# Refining a minibinder against a SAM-dependent methyltransferase

Target, a SAM-dependent methyltransferase or one domain of it: MEEIENYYCKIPDTLKSYCSYFDNFVVEDVPSFIFEEENYKCLHEYAVFRMGFSVVTKRNCRILAQIINGKKVLEVMCGLGSYASTLRSCGVDVIATDDMSWINYDTSKYQDWKTHAWIHDIISMDAIEAVKKYGKEVGFIIMSWPPQNSDLAYKVLQTMRKVNPECILIYIGEKKGGCTADDRFFDDYIDISSNFAELQDLKKSYHNWKNNQYFDTQLLLK

Starting binder, 64 residues: NEEIRRYLERMQKFLRRQGIVGEDEDLTPEEVIERVESHPDASFSVRFILEQFKAFLRRFLGRS

The site is mostly loops. Binder helix 1 faces target Gln148, Glu174, Asp183 and Tyr214, while helix 3 lies against an aromatic patch including target Phe53, Trp102, Tyr105 and Tyr110. Every structure here is predicted, and each verdict on binding is computed from those models rather than measured.

Each step mutates the current lead and is compared with it. Mutations always refer to the binder.

## The charged rim and aromatic patch

Step 1, p.Arg17Met + p.Glu51Ile, is predicted to be severely damaging. In the lead, Arg17 on helix 1 forms a salt bridge with target Glu174, and Glu51 on helix 3 rests against target Tyr105 and Asp106. Methionine cannot supply that charge pairing, but the mutant yields no reliable complex to inspect.

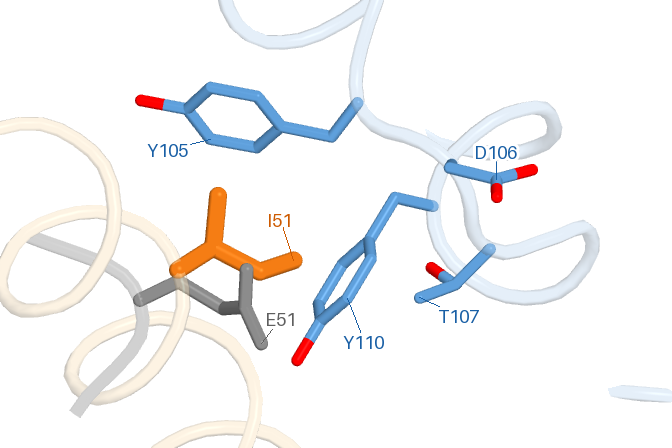
p.Glu51Ile near target Tyr105 and Asp106, with the old side chain gray, the new one orange and target residues blue. Dashes in these pictures mark polar contacts in a single prediction; only those that persist from model to model count as bonds in the text.

In step 2, p.Arg6Phe + p.Phe48Leu ranks far worse. Position 6 on helix 1 goes from grazing target Asp183 to lying against Asn149. On helix 3, Leu48 keeps target Phe53 but exchanges Trp102 and Tyr105 for Trp113, suggesting that a flat ring fills this patch better.

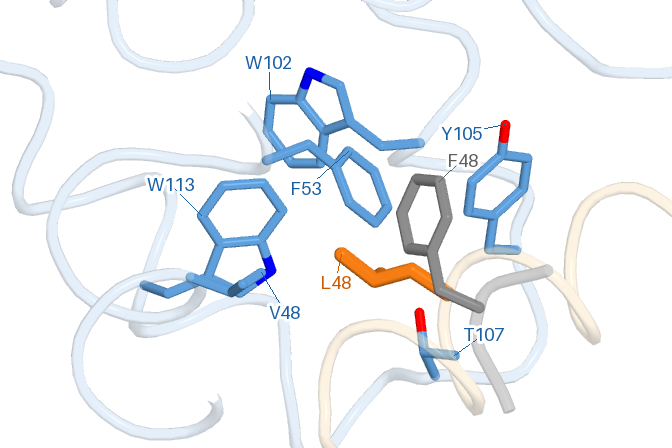
p.Phe48Leu among target Phe53, Trp102, Tyr105 and Trp113.

Step 3 combines p.Arg10His + p.Arg17Lys + p.Phe48His + p.Arg59Glu, and predicted affinity is much lower. His10 keeps a hydrogen bond to target Gln148 but loses the salt bridge to Asp183. Lys17, though positive, misses target Glu174. His48 trades target Trp102 for Tyr110, and Glu59 releases the target's Asn149 backbone. Losing both salt bridges plausibly contributes.

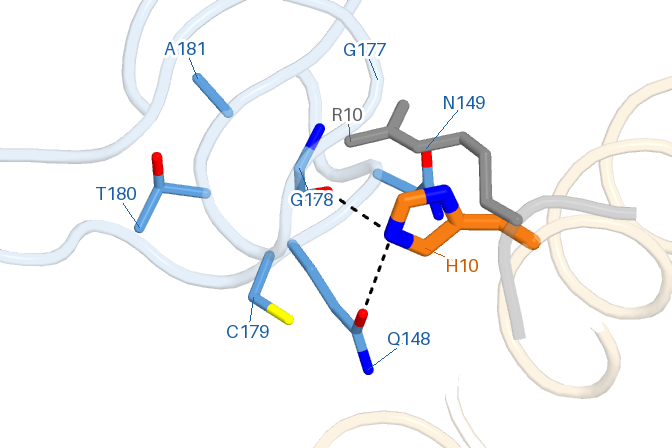
p.Arg10His near target Gln148, Gly177 and Gly178.

With p.Arg17Glu + p.Glu51Asp, step 4 is predicted to weaken binding greatly. Again, no dependable binding geometry emerges. Asp51 only shortens an acid, whereas Glu17 would face target Glu174 with the same charge, making it the likelier cause.

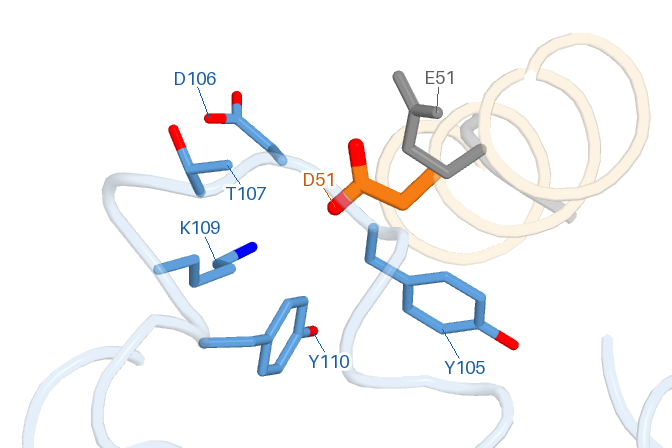
p.Glu51Asp near target Tyr105 and Asp106.

Step 5, p.Arg10Tyr + p.Ile49Ala, ranks much worse. Arg10 bonded to target Gln148, Asp183 and the backbones of Gly178 and Ala181; tyrosine merely leans on Asn149. Ala49 gives up isoleucine's packing against target Phe53 and Cys179. The binder shifts, perhaps because both a polar and a hydrophobic anchor are gone.

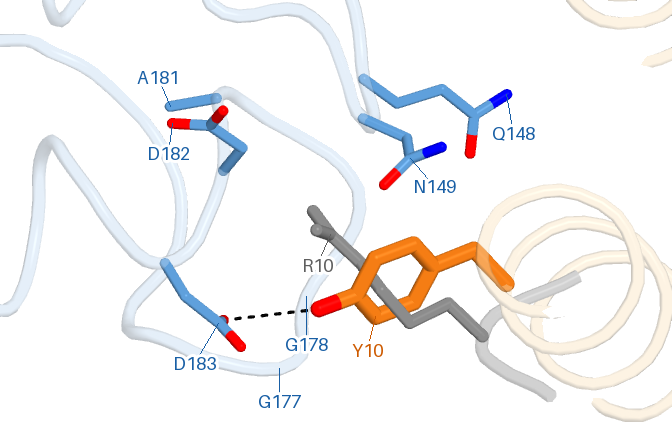
p.Arg10Tyr near target Gln148, Asn149 and Asp183.

## Around the target's Asn149 loop and Tyr110

Step 6, p.Tyr7Ser + p.Lys13Asn + p.Arg59Glu + p.Gly62Ala, is predicted to be tolerated, ranking about level. Binder Ser7 replaces ring packing on target Gln148 and Asn149 with a hydrogen bond to Asn149. Asn13 loses a glancing contact, Glu59 drops its backbone hydrogen bond, and position 62 stays clear of the target. The lost contacts seem dispensable, but the lead is unchanged.

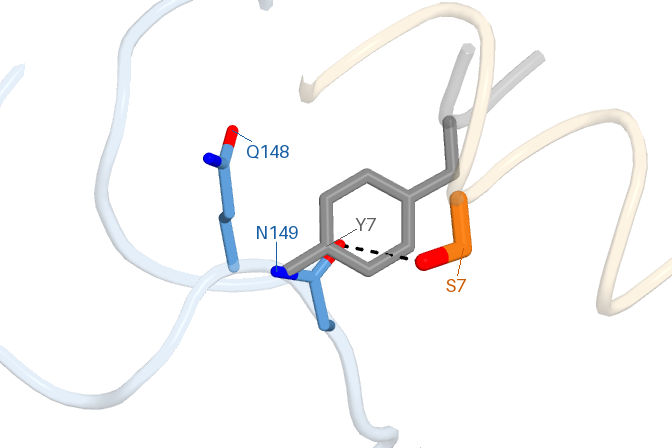
p.Tyr7Ser beside target Gln148 and Asn149.

Predicted affinity is lower for step 7, p.Gln18Val + p.Phe44Leu. Valine cannot make Gln18's hydrogen bond to the target's Asn212 backbone. Leu44, early in helix 3, still meets target Tyr7, Val48 and Tyr110 and adds Phe49, but loses Thr107 and a backbone bond to Glu45. Either mutation could be responsible.

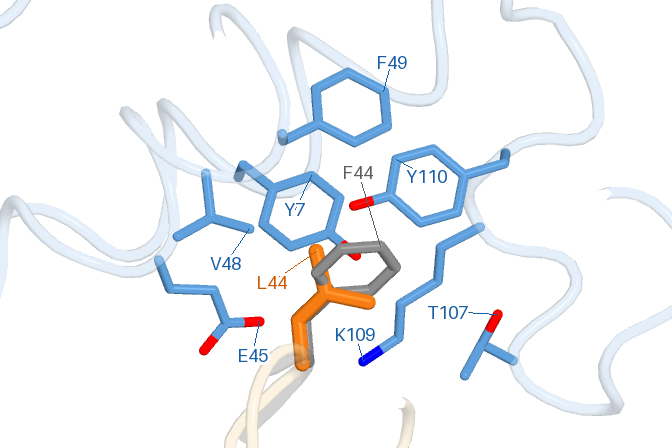
p.Phe44Leu among target Tyr7, Val48, Phe49 and Tyr110.

Step 8, p.Tyr7Gly + p.Phe53Tyr + p.Ala55Ile + p.Gly62Ala, is predicted to be advantageous. Binder Gly7 and Tyr53 only brush target Asn149, and Ala62 makes no lasting contact. Ile55 reaches target Tyr105, which alanine did not, while Arg10 moves its hydrogen bond from target Gln148 to Asn149. Added hydrophobic packing and less bulk beside the loop may both help. All four mutations enter the current lead.

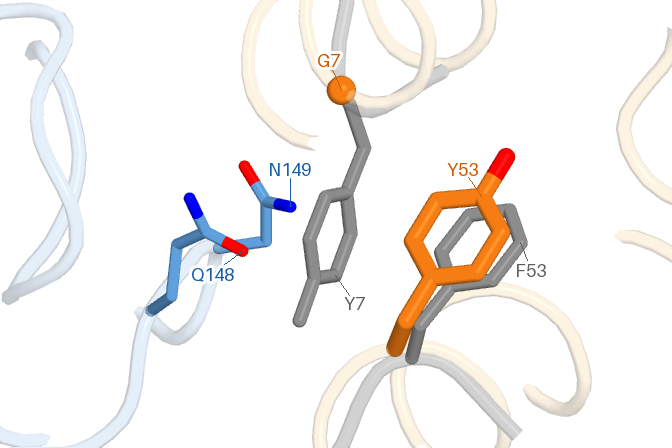
p.Tyr7Gly and p.Phe53Tyr beside target Gln148 and Asn149.

In step 9, p.Arg59Asp + p.Phe60Tyr is predicted to strengthen binding. Arg59, late in helix 3, had only been grazing target Ser150, and neither new residue touches the target consistently, so their contacts do not explain the gain. Both are carried forward. In this lead, binder Gly7 also makes a backbone hydrogen bond to target Asn149.

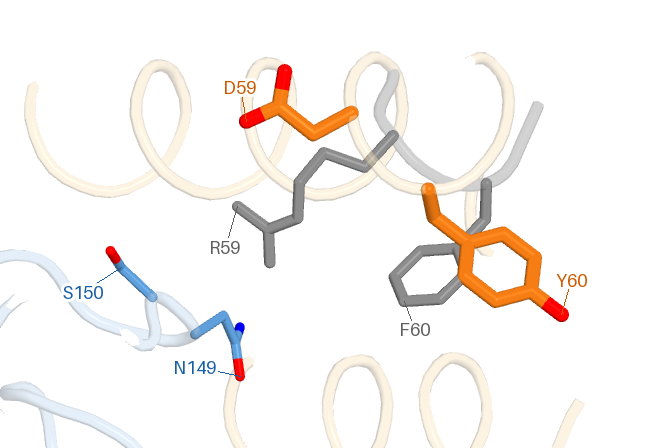
p.Arg59Asp and p.Phe60Tyr with target Asn149 and Ser150.

## Where the two helices meet the target

Step 10, p.Lys13Met + p.Arg17Phe + p.Phe44His + p.Glu51Ala, ranks far worse. Met13 stays peripheral, and Ala51 still meets target Tyr105. Phe17 forfeits the salt bridge to target Glu174 and a hydrogen bond to the Gln213 backbone. His44 hydrogen-bonds to target Tyr7 but leaves Val48 and Phe49. Charge and hydrophobic surface each seem to be removed where they were useful.

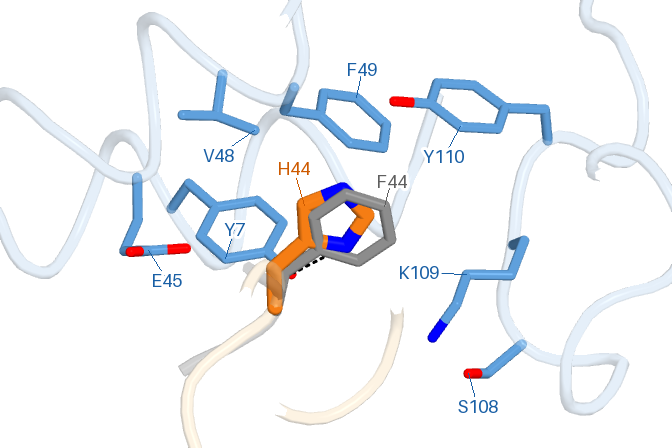
p.Phe44His among target Tyr7, Val48, Phe49 and Tyr110.

Step 11, p.Gly7Gln + p.Arg47Asn, is predicted to be damaging. Gln7 rests on target Asn149, but the hydrogen bonds to that residue from binder positions 7 and 10 disappear. On helix 3, position 47 leaves target Thr107 and hydrogen-bonds to Lys109, which apparently does not compensate.

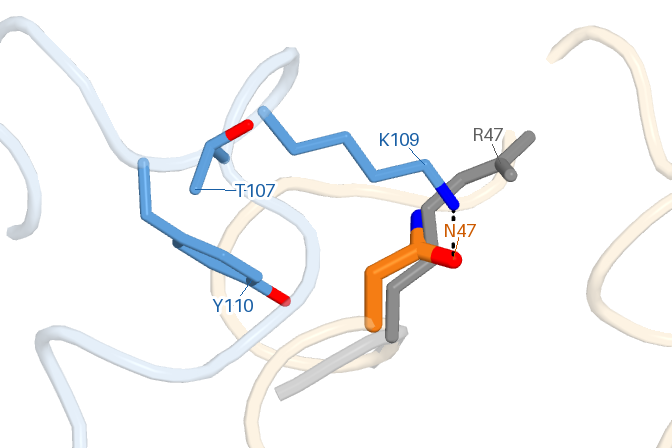
p.Arg47Asn near target Thr107 and Lys109.

For step 12, p.Phe14His + p.Glu51Arg, predicted affinity is far lower. His14 on helix 1 keeps phenylalanine's partners, target Cys179 and Tyr214. Arg51 keeps target Tyr105 and removes the like-charge pairing with Asp106. These contacts hardly explain the drop. Burying a more polar ring may be costly, and backbone bonds from binder Gly7 and Phe44 are also lost.

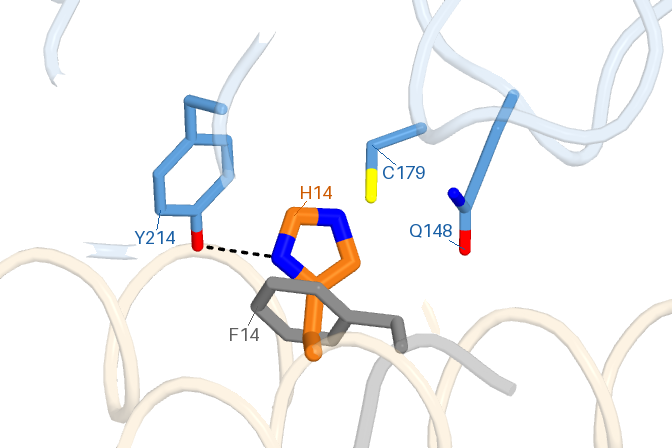
p.Phe14His beside target Cys179 and Tyr214.

Step 13, p.Lys13His + p.Ser45Glu + p.Arg47Leu + p.Phe56Trp, ranks worse. His13 remains marginal, Leu47 moves toward target Lys109 and Tyr110, and Trp56 adds a hydrogen bond to the target's Asn149 backbone. Binder Ser45 hydrogen-bonded to target Glu45 and Tyr214; glutamate loses those bonds and engages target His44 instead. A small hydroxyl probably suits this spot better.

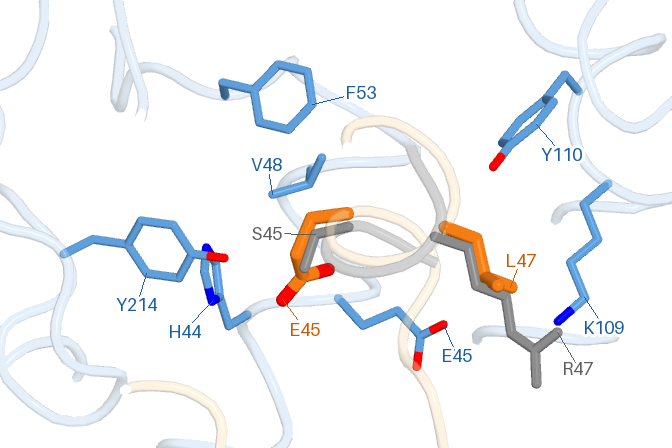
p.Ser45Glu and p.Arg47Leu near target His44, Glu45, Lys109 and Tyr110.

In step 14, p.Lys13Leu + p.Ser45Arg + p.Phe48Tyr + p.Gln52Tyr is predicted to weaken binding sharply. The binder settles differently, with Arg45 reaching target Glu174 and Leu13 skimming Asp183. Tyr48 leaves target Trp102 and Tyr105 for Tyr110 and Gln111. Tyr52 loses glutamine's packing on target Tyr105 and Pro147 and its bond to the Gln148 backbone. The larger side chains may not fit the original arrangement.

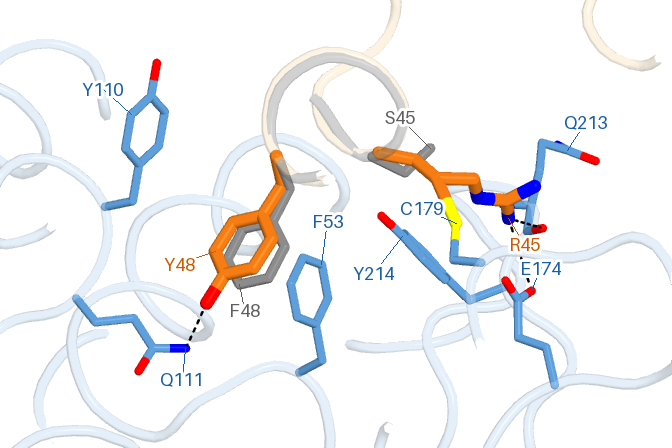
p.Ser45Arg and p.Phe48Tyr near target Phe53, Tyr110, Gln111 and Glu174, with the old binder laid onto the new pose.

Step 15, p.Gly7Tyr + p.Ser43Arg + p.Phe44Tyr + p.Phe48Ile, has lower predicted affinity. Binder Tyr7 gains a hydrogen bond to target Asp182, and Arg43, in the loop before helix 3, gains one to Asn212. However, Tyr44 loses target Tyr110, Ile48 retains only target Phe53, and Arg10 loses its bond to target Asn149. The new bonds seem not to repay these losses.

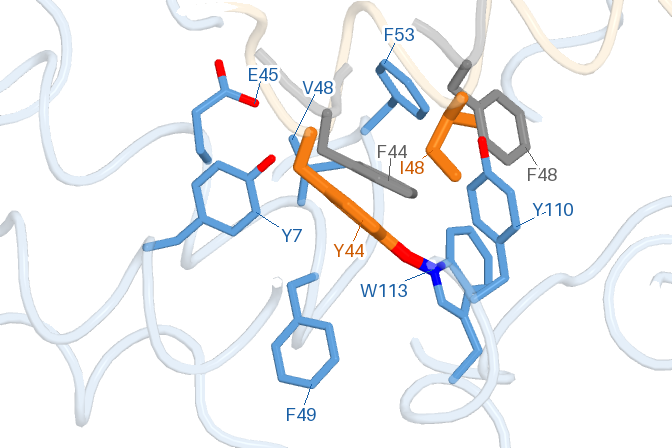
p.Phe44Tyr and p.Phe48Ile among target Tyr7, Phe53 and Tyr110.

## What this target asks of a binder

The best design comes from step 9 and ranks above the start, with a confidently predicted interface. It carries p.Tyr7Gly + p.Phe53Tyr + p.Ala55Ile + p.Arg59Asp + p.Phe60Tyr + p.Gly62Ala.

Final binder: NEEIRRGLERMQKFLRRQGIVGEDEDLTPEEVIERVESHPDASFSVRFILEQYKIFLRDYLARS

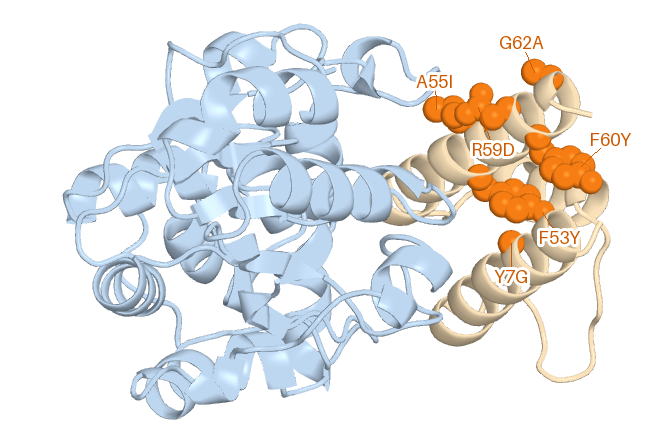
The final complex, with the target pale blue, the binder pale orange and side chains that differ from the start as orange spheres.

No mutation is tested alone, so preferences at single positions are inferences. On helix 1, the predictions favor arginines at 10 and 17 to pair with target Asp183 and Glu174, phenylalanine at 14 against Cys179 and Tyr214, and glutamine at 18 for the Asn212 backbone. Position 7 accepts a small residue.

On helix 3, they favor phenylalanines at 44 and 48 and isoleucines at 49 and 55 to cover the target's hydrophobic surface, with serine at 45 and glutamine at 52 supplying hydrogen bonds. Binder Glu51 looks awkward beside target Asp106, yet every variant replacing it ranks far worse, always with position 14 or 17 also changed. Positions 59, 60 and 62 appear freer to vary.

The predictions argue against removing the salt bridges, enlarging Ser45, or giving up aromatic packing for new hydrogen bonds at the edge.